Interviewer: The target is an HPt domain-containing protein from Bacteroidia, and the binder is an antibody Fv.
Target sequence: MLAEIKKQFYNDTLRELEGINGKLSAEELPVNEHAVIAEKIFTISHQISGTGPMLGFNSSSVLSRKLEKTFYHIRSGEREITPQLLWQTKRAIEAIIKAISEENSQKEF
Starting heavy and light chains: VH: EVQLVESGGGVVQPGRSLRLSCAASEFTFSSYYMHWVRQAPGKGLEWVALIWSDGSRKYYADSVKGRFTISRDNSKNTLYLQMNSLRAEDTAVYYCARSNIRAGRTSPGMDVWGQGTTVTVSS VL: EIVMTQSPAFMSATPGDKVNISCKASQDIFIYANWYQQKPGEAAIFIIQESSTLAPGISPRFSGSGYGTDFTLTINNIESEDAAYYFCLQDFSPPLTFGGGTKVEIK
What do the comparisons rest on, and what happens with heavy-chain W52F plus light-chain F92L?

Designer: Every structure here is computed, and so is every outcome: a mutant rises or falls by how a structure prediction model scores its interface, not by any measurement. Residue numbers run sequentially along each chain. Heavy-chain Trp52 only brushes the target's Leu24, Ser25, Ala26 and Trp87. Light-chain Phe92 lies against the target's Gln88 and Arg91, and its backbone hydrogen-bonds to Trp87.

The double mutant outperforms the starting design in silico and becomes the running best. Phe52 now packs against Trp87, while Leu92 keeps the backbone bond but gives up its side-chain packing. A plausible reason is that phenylalanine offers Trp87 a compact aromatic partner, though the two edits can't be separated.

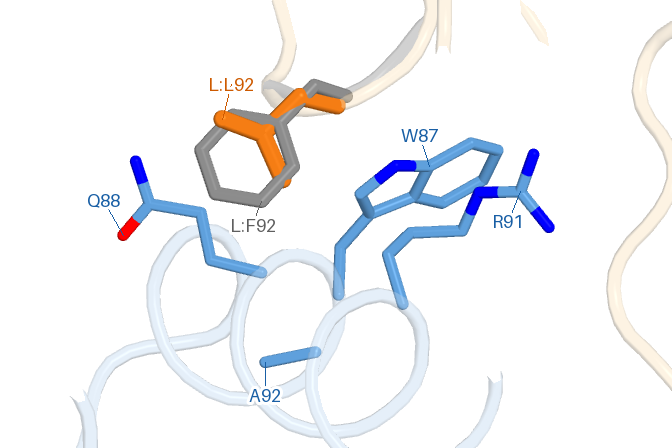
Close-up of light-chain F92L, with the old side chain gray, the new one orange and the target's Trp87, Gln88, Arg91 and Ala92 blue. These views use one predicted model apiece and draw its polar contacts as dashes; the discussion ignores those that don't recur across predictions.

Interviewer: Next come heavy-chain S56K and T106Y. What do the old residues do?

Designer: Heavy-chain Ser56 rests on the target's Glu28. Heavy-chain Thr106 sits at the edge, just reaching Lys90 and Glu94.

The pair is strongly disfavored by the calculation, so the running best stays. Lys56 finds no lasting contact, and Tyr106 makes only marginal ones with Arg91 and Glu94. Elsewhere, light-chain Glu50 loses its salt bridge with Arg91. Lysine's charge should suit nearby Glu28, so the contacts don't say which edit does the damage.

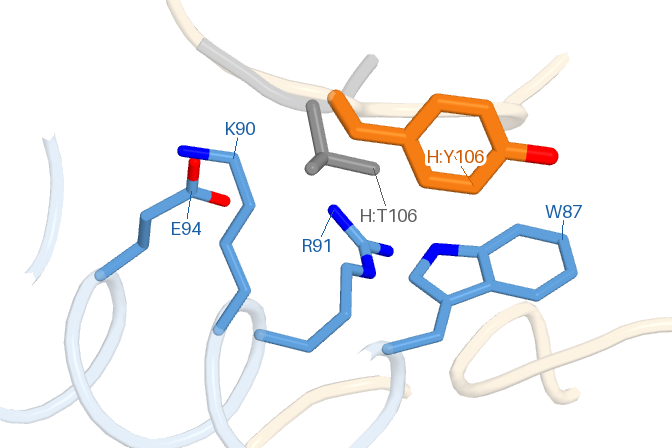
Close-up of heavy-chain T106Y with the target's Trp87, Lys90, Arg91 and Glu94.

Interviewer: Then light-chain I31H with L96P?

Designer: Light-chain Ile31 packs on the target's Lys98, and light-chain Leu96 on Trp87.

Predicted affinity is much lower, and the running best is unchanged. His31 touches both Ala95 and Lys98, and Pro96 still meets Trp87, yet heavy-chain Phe52 and Pro108 both come away from that tryptophan. Perhaps the smaller proline supports the Trp87 contact less well than leucine, but the polar histidine may share the blame.

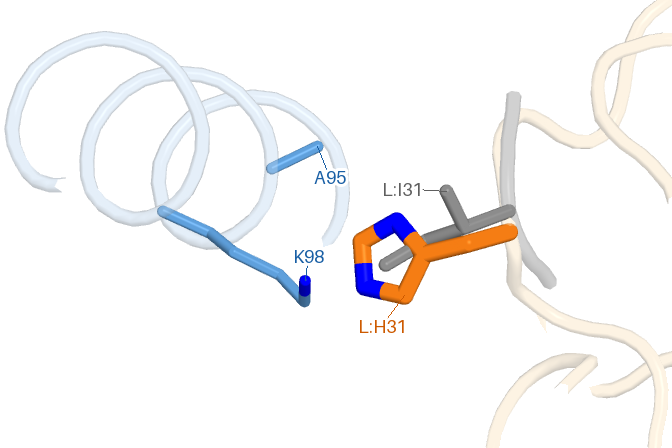
Close-up of light-chain I31H with the target's Ala95 and Lys98.

Interviewer: What about heavy-chain S107R and light-chain Y32V?

Designer: Heavy-chain Ser107 only grazes the target's Arg91. Light-chain Tyr32 does more: its side chain hydrogen-bonds to the backbone of Arg91 and Ala95 and packs on both.

This mutant badly underperforms the running best, which carries on. The model can't place it reliably, so there are no new contacts to read. Valine has no hydroxyl to replace tyrosine's hydrogen bonds, a likely cost, while Arg107 brings positive charge near Arg91.

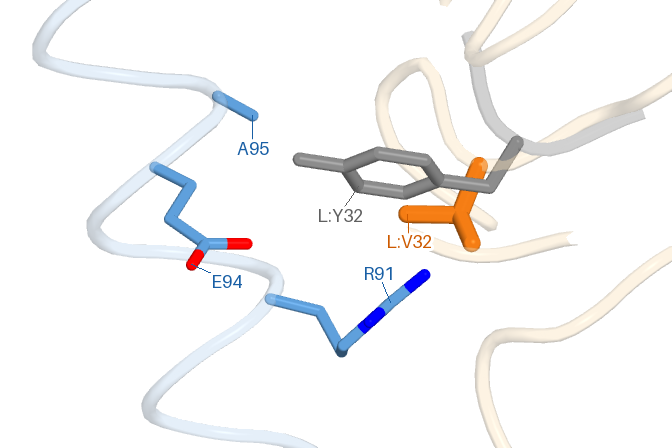
Close-up of light-chain Y32V with the target's Arg91, Glu94 and Ala95.

Interviewer: Now two heavy-chain edits together, D54K and S56K.

Designer: In the running best, Asp54 has no lasting contact, although in the starting design it sat close to the target's like-charged Glu27. Ser56 packs on Glu28.

The mutant is favored by the calculation and becomes the running best. Both lysines form backbone hydrogen bonds to Glu27 and pack on it, and Lys56 also covers Glu28. Neighboring heavy-chain Ser53 gains hydrogen bonds to Glu27 as well. The likely reason is charge: two positive residues now face two acidic ones. Since S56K also appeared in a losing pair, its effect seems to depend on its company.

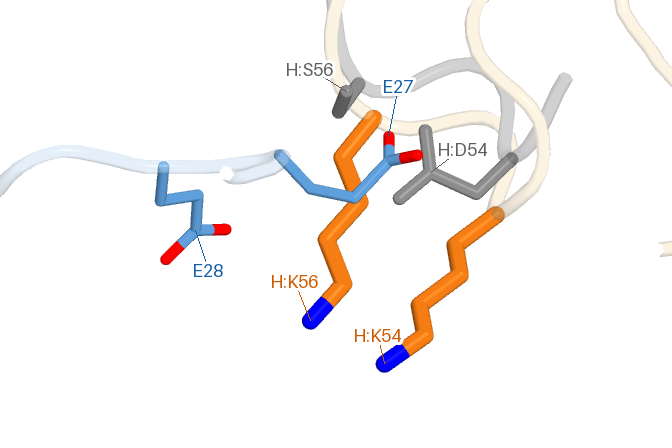
Close-up of heavy-chain S56K and D54K with the target's Glu27 and Glu28.

Interviewer: Heavy-chain Y33A and light-chain D91E: what is at stake?

Designer: Heavy-chain Tyr33 only just reaches the target's Ser25. Light-chain Asp91 forms a salt bridge with Arg91, and its backbone hydrogen-bonds to Trp87 and Arg91.

The pair is predicted to be harmful, though not drastically, and is not carried forward. Ala33 touches nothing lasting. Glu91 keeps the backbone bonds but loses the salt bridge, and light-chain Glu50 loses its own with Arg91. The charge is the same, so the longer side chain probably fits this spot less well, but Y33A may contribute.

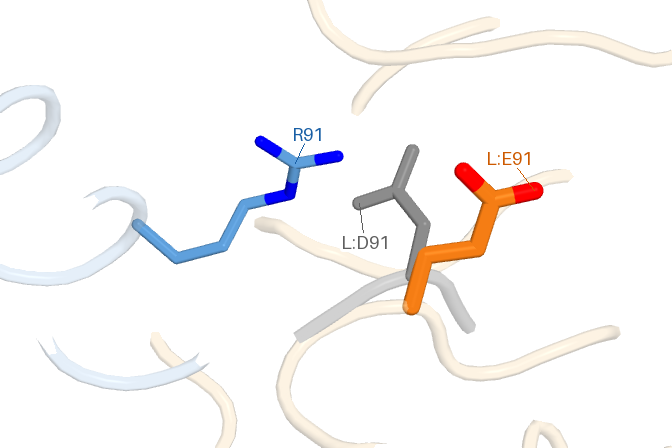
Close-up of light-chain D91E with the target's Arg91.

Interviewer: Light-chain Y32D and L96Y come next.

Designer: Tyr32 still hydrogen-bonds to the backbone of the target's Arg91 and Ala95 and packs on them, and Leu96 packs on Trp87.

Predicted affinity drops sharply, leaving the running best in place. No trustworthy pose comes with the result. Aspartate could attract Arg91, but it lacks tyrosine's aromatic surface, which may matter more here. The change at Leu96 can't be ruled out as a cause.

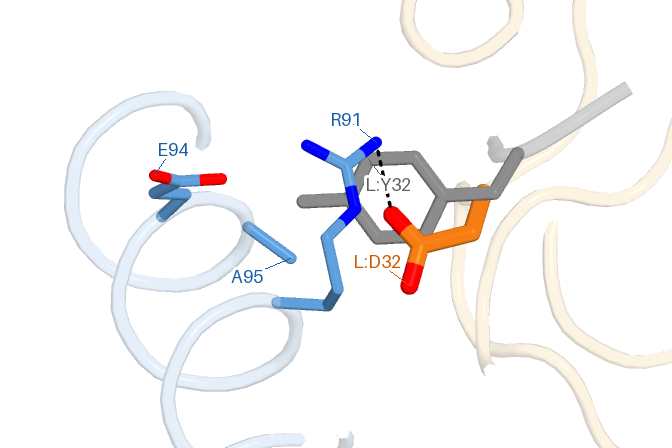
Close-up of light-chain Y32D with the target's Arg91, Glu94 and Ala95.

Interviewer: And light-chain Y32R with L92T?

Designer: Tyr32 has the role just described. Light-chain Leu92 contributes a backbone hydrogen bond to the target's Trp87.

The mutant is predicted to be severely harmful, so the running best holds. Again the model offers no dependable placement. Arginine at 32 would put positive charge beside the target's Arg91, a probable source of repulsion, and it removes the aromatic ring.

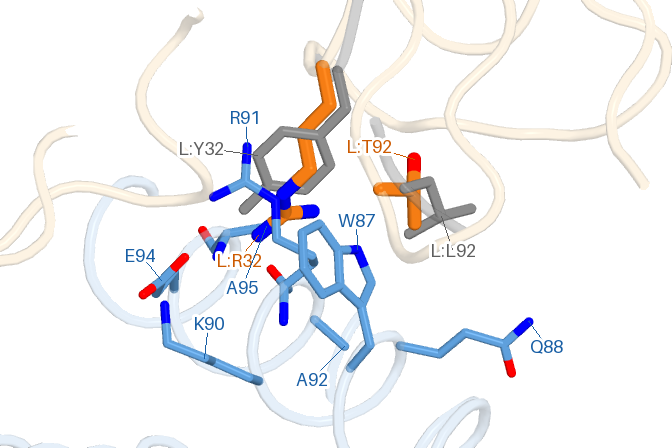
Light-chain Y32R and L92T, laid onto the earlier design's pose, with the target's Trp87, Gln88, Lys90, Arg91, Ala92, Glu94 and Ala95.

Interviewer: Heavy-chain L50P and light-chain P94H?

Designer: Both old residues pack on the target's Trp87. Light-chain Pro94 also hydrogen-bonds to Gln84 through its backbone.

In silico the pair underperforms by a wide margin, and neither edit is kept. The pose is too uncertain to interpret. One inference is that Trp87 loses greasy cover, since proline is smaller than leucine and histidine is more polar than proline.

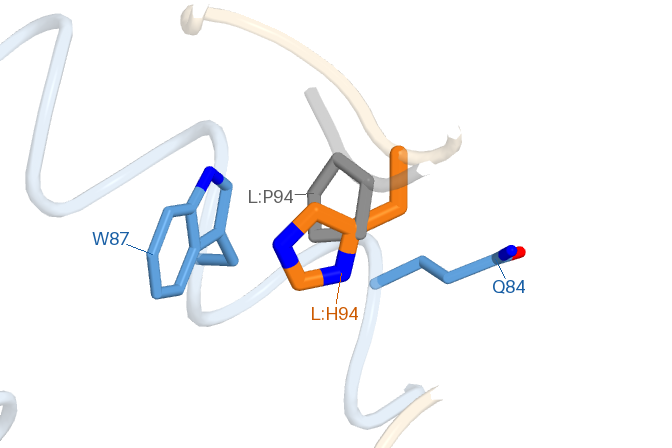
Close-up of light-chain P94H with the target's Gln84 and Trp87.

Interviewer: Heavy-chain Y59Q and light-chain E50R: what do they replace?

Designer: Heavy-chain Tyr59 packs on the target's Pro83 and Trp87, and its side chain hydrogen-bonds to the backbone of Pro83. Light-chain Glu50 forms a salt bridge with Arg91.

The calculation strongly disfavors this mutant, and the running best remains. With no reliable pose, the chemistry has to speak: E50R swaps an attraction to Arg91 for a likely repulsion. Glutamine also lacks tyrosine's ring, so both edits are suspects.

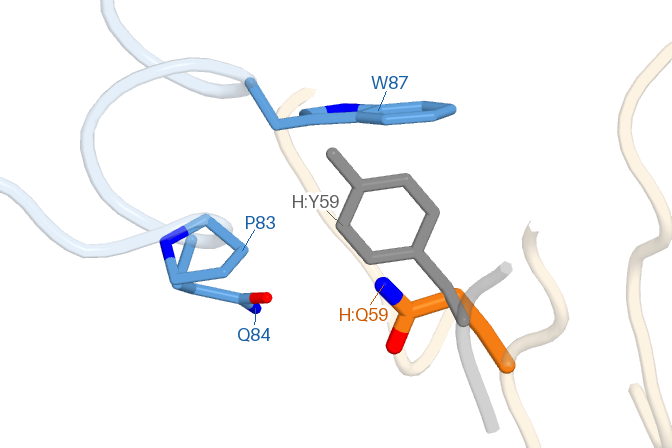
Close-up of heavy-chain Y59Q with the target's Pro83, Gln84 and Trp87.

Interviewer: Consider heavy-chain F52V and light-chain S93V.

Designer: Heavy-chain Phe52 packs on the target's Glu27 and Trp87. Light-chain Ser93 hydrogen-bonds to Gln84 and Gln88 and packs on Gln88.

Predicted affinity is far lower, so the running best is retained. Val52 keeps Glu27 but loses Trp87. Val93 packs on Gln84, Trp87 and Gln88, yet has no hydroxyl with which to bond the two glutamines. That lost polarity is a reasonable explanation, alongside the lost ring at 52.

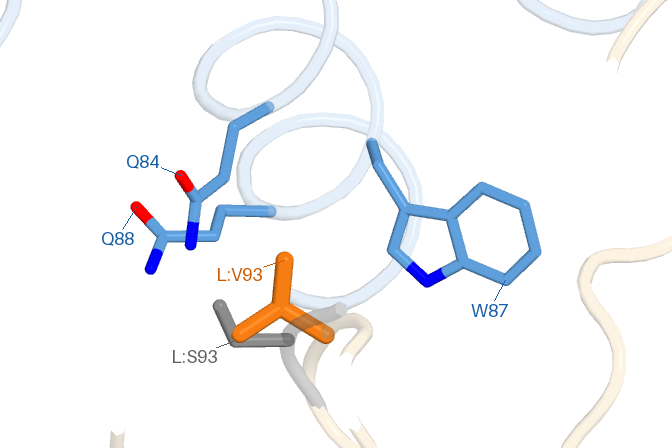
Close-up of light-chain S93V with the target's Gln84, Trp87 and Gln88.

Interviewer: Heavy-chain Y59R with light-chain P94L?

Designer: Tyr59 covers the target's Pro83 and Trp87 and hydrogen-bonds to the Pro83 backbone. Pro94 packs on Trp87, with its backbone bonded to Gln84.

The mutant is predicted to be very harmful and goes no further. It has no dependable pose. Arginine can form hydrogen bonds but lacks the aromatic ring, which may be what Pro83 and Trp87 need. This mutant alone can't clear P94L.

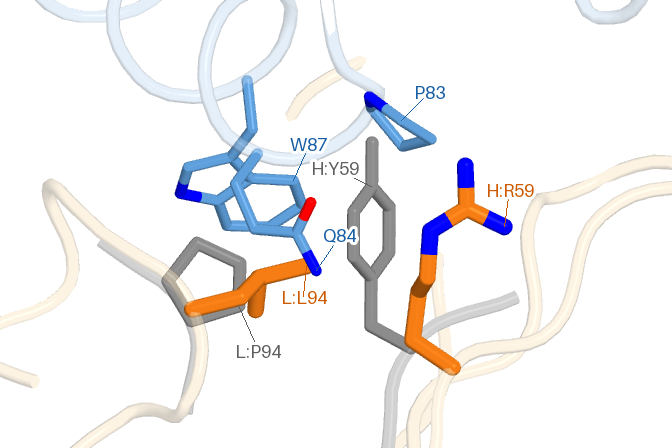
Close-up of heavy-chain Y59R and light-chain P94L with the target's Pro83, Gln84 and Trp87.

Interviewer: P94L returns, now beside light-chain Y32W.

Designer: The old contacts are the same: Tyr32 on the target's Arg91 and Ala95, Pro94 on Trp87 and Gln84.

This pair is predicted to be harmless, roughly level with the running best, which is kept. Trp32 still bonds to the Arg91 backbone and packs more widely, over Arg91, Glu94, Ala95 and Lys98. Leu94 stays on Trp87 but loses the backbone bond to Gln84. A large aromatic at 32 seems to be acceptable, and P94L looks tolerable, which shifts suspicion in the previous mutant toward Y59R.

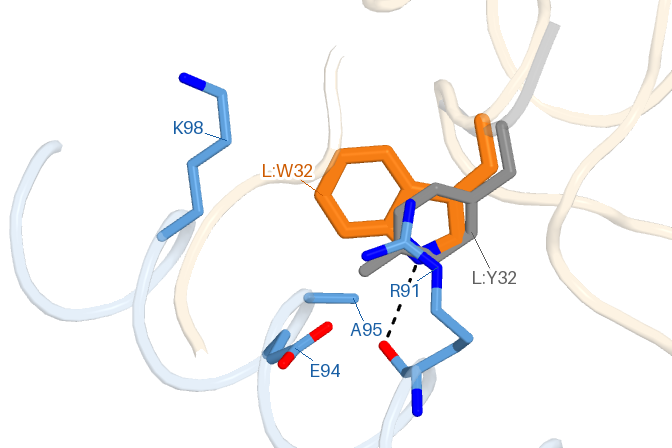
Close-up of light-chain Y32W with the target's Arg91, Glu94, Ala95 and Lys98.

Interviewer: Heavy-chain P108Y and light-chain I31L?

Designer: Heavy-chain Pro108 packs on the target's Trp87 and Arg91, and light-chain Ile31 on Lys98.

The mutant outperforms in silico and becomes the running best. Tyr108 touches the same two residues, while Leu31 adds Ala95 to Lys98. Heavy-chain Phe52 lets go of Trp87. The contact changes are modest, but an aromatic tyrosine plausibly suits Trp87 and Arg91 better than proline.

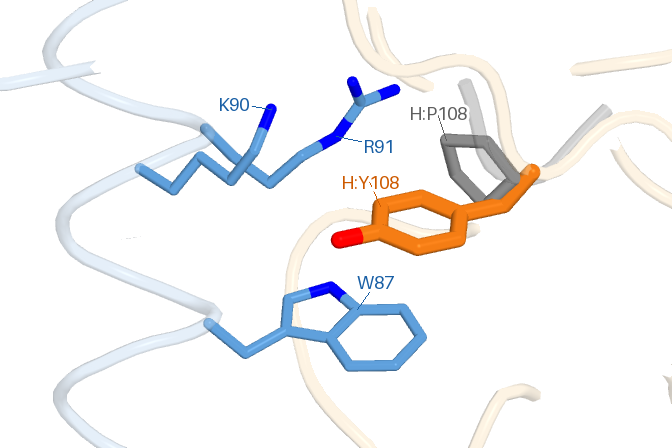
Close-up of heavy-chain P108Y with the target's Trp87, Lys90 and Arg91.

Interviewer: Now heavy-chain F52R and light-chain S93Y.

Designer: Phe52 currently packs on the target's Glu27. Ser93 hydrogen-bonds to Gln84 and Gln88.

The pair is heavily disfavored by the calculation, and the running best stands. Arg52 looks busy, bonding to the Ser25 backbone and packing on Glu27 and Trp87. Tyr93 packs on Gln84, Trp87 and Gln88 but makes no hydrogen bond to either glutamine. As with S93V, that loss is the likelier fault, though not an isolated one.

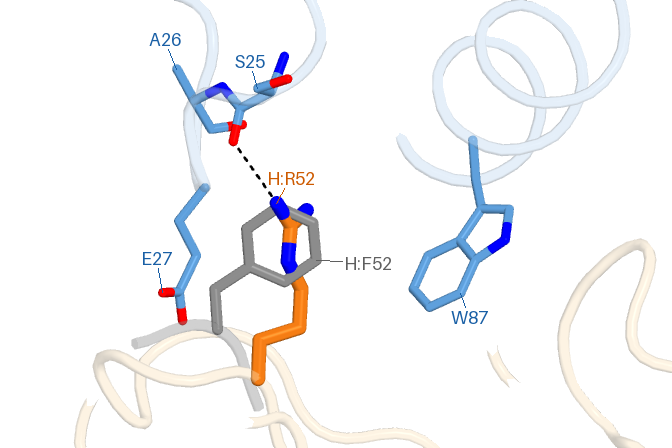
Close-up of heavy-chain F52R with the target's Ser25, Ala26, Glu27 and Trp87.

Interviewer: And heavy-chain R57F with G104Y?

Designer: Heavy-chain Arg57's side chain hydrogen-bonds to the backbone of the target's Leu24 and Ala26. Its own backbone bonds to Glu27, and it packs on Glu27 and Leu86. Heavy-chain Gly104 has no lasting contact.

Predicted affinity falls steeply, so the running best is unchanged. Phe57 packs on Ala26, Glu27 and Pro83 but can't form arginine's side-chain hydrogen bonds, probably a serious loss. Tyr104 only skims Lys90 and Glu94, and light-chain Glu50 loses its salt bridge with Arg91.

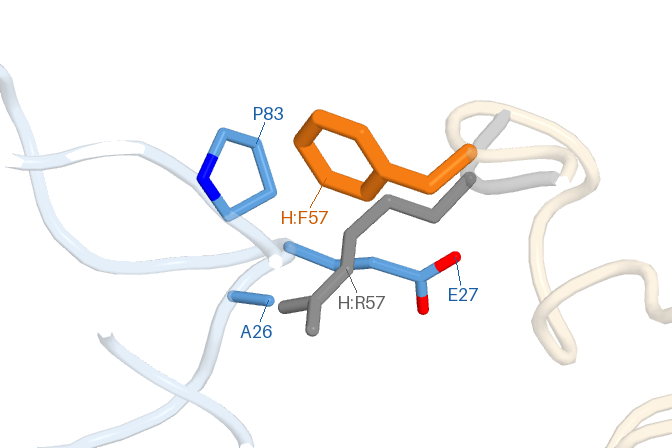
Close-up of heavy-chain R57F, with the old binder laid onto the new pose, and the target's Ala26, Glu27 and Pro83.

Interviewer: Which design finishes on top?

Designer: The mutant with P108Y and I31L, which also carries heavy-chain W52F, D54K and S56K and light-chain F92L. It is predicted to be far better than the start.
Final heavy and light chains: VH: EVQLVESGGGVVQPGRSLRLSCAASEFTFSSYYMHWVRQAPGKGLEWVALIFSKGKRKYYADSVKGRFTISRDNSKNTLYLQMNSLRAEDTAVYYCARSNIRAGRTSYGMDVWGQGTTVTVSS VL: EIVMTQSPAFMSATPGDKVNISCKASQDIFLYANWYQQKPGEAAIFIIQESSTLAPGISPRFSGSGYGTDFTLTINNIESEDAAYYFCLQDLSPPLTFGGGTKVEIK

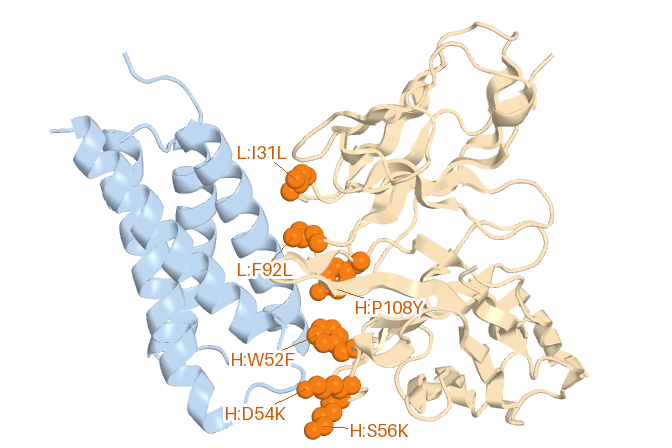
The whole final complex, target pale blue and binder pale orange, with the side chains that differ from the start as orange spheres.

Interviewer: So what does this target want from a binder?

Designer: The predictions favor hydrophobic and aromatic cover over the target's Trp87. Heavy-chain Leu50, Tyr59 and Tyr108 provide it, with light-chain Pro94 and Leu96. Glutamine and arginine at 59 both sit in losing pairs, while leucine at 94 looks tolerable.

Around Glu27 and Glu28, they favor positive charge: lysines at heavy-chain 54 and 56 together, not acid. Arg57 beside them appears valuable for its hydrogen bonds to the target's backbone. Phe52 belongs to the best design, but its replacements were only tried alongside edits at Ser93.

Arg91 calls for the opposite charge, supplied by light-chain Asp91 and Glu50. Avoid placing positive charge there, and don't assume glutamate can stand in for Asp91. Light-chain 32 wants a large aromatic: tyrosine or tryptophan holds up, whereas valine, aspartate and arginine all appear in mutants that fall far behind. Next to it, Leu31 suits Ala95 and Lys98.

Light-chain Ser93 should stay small and able to hydrogen-bond to Gln84 and Gln88, since valine and tyrosine both lose those bonds. Most of these edits came in pairs, so the lessons about single positions remain inferences, and whether any of these designs really binds is unknown.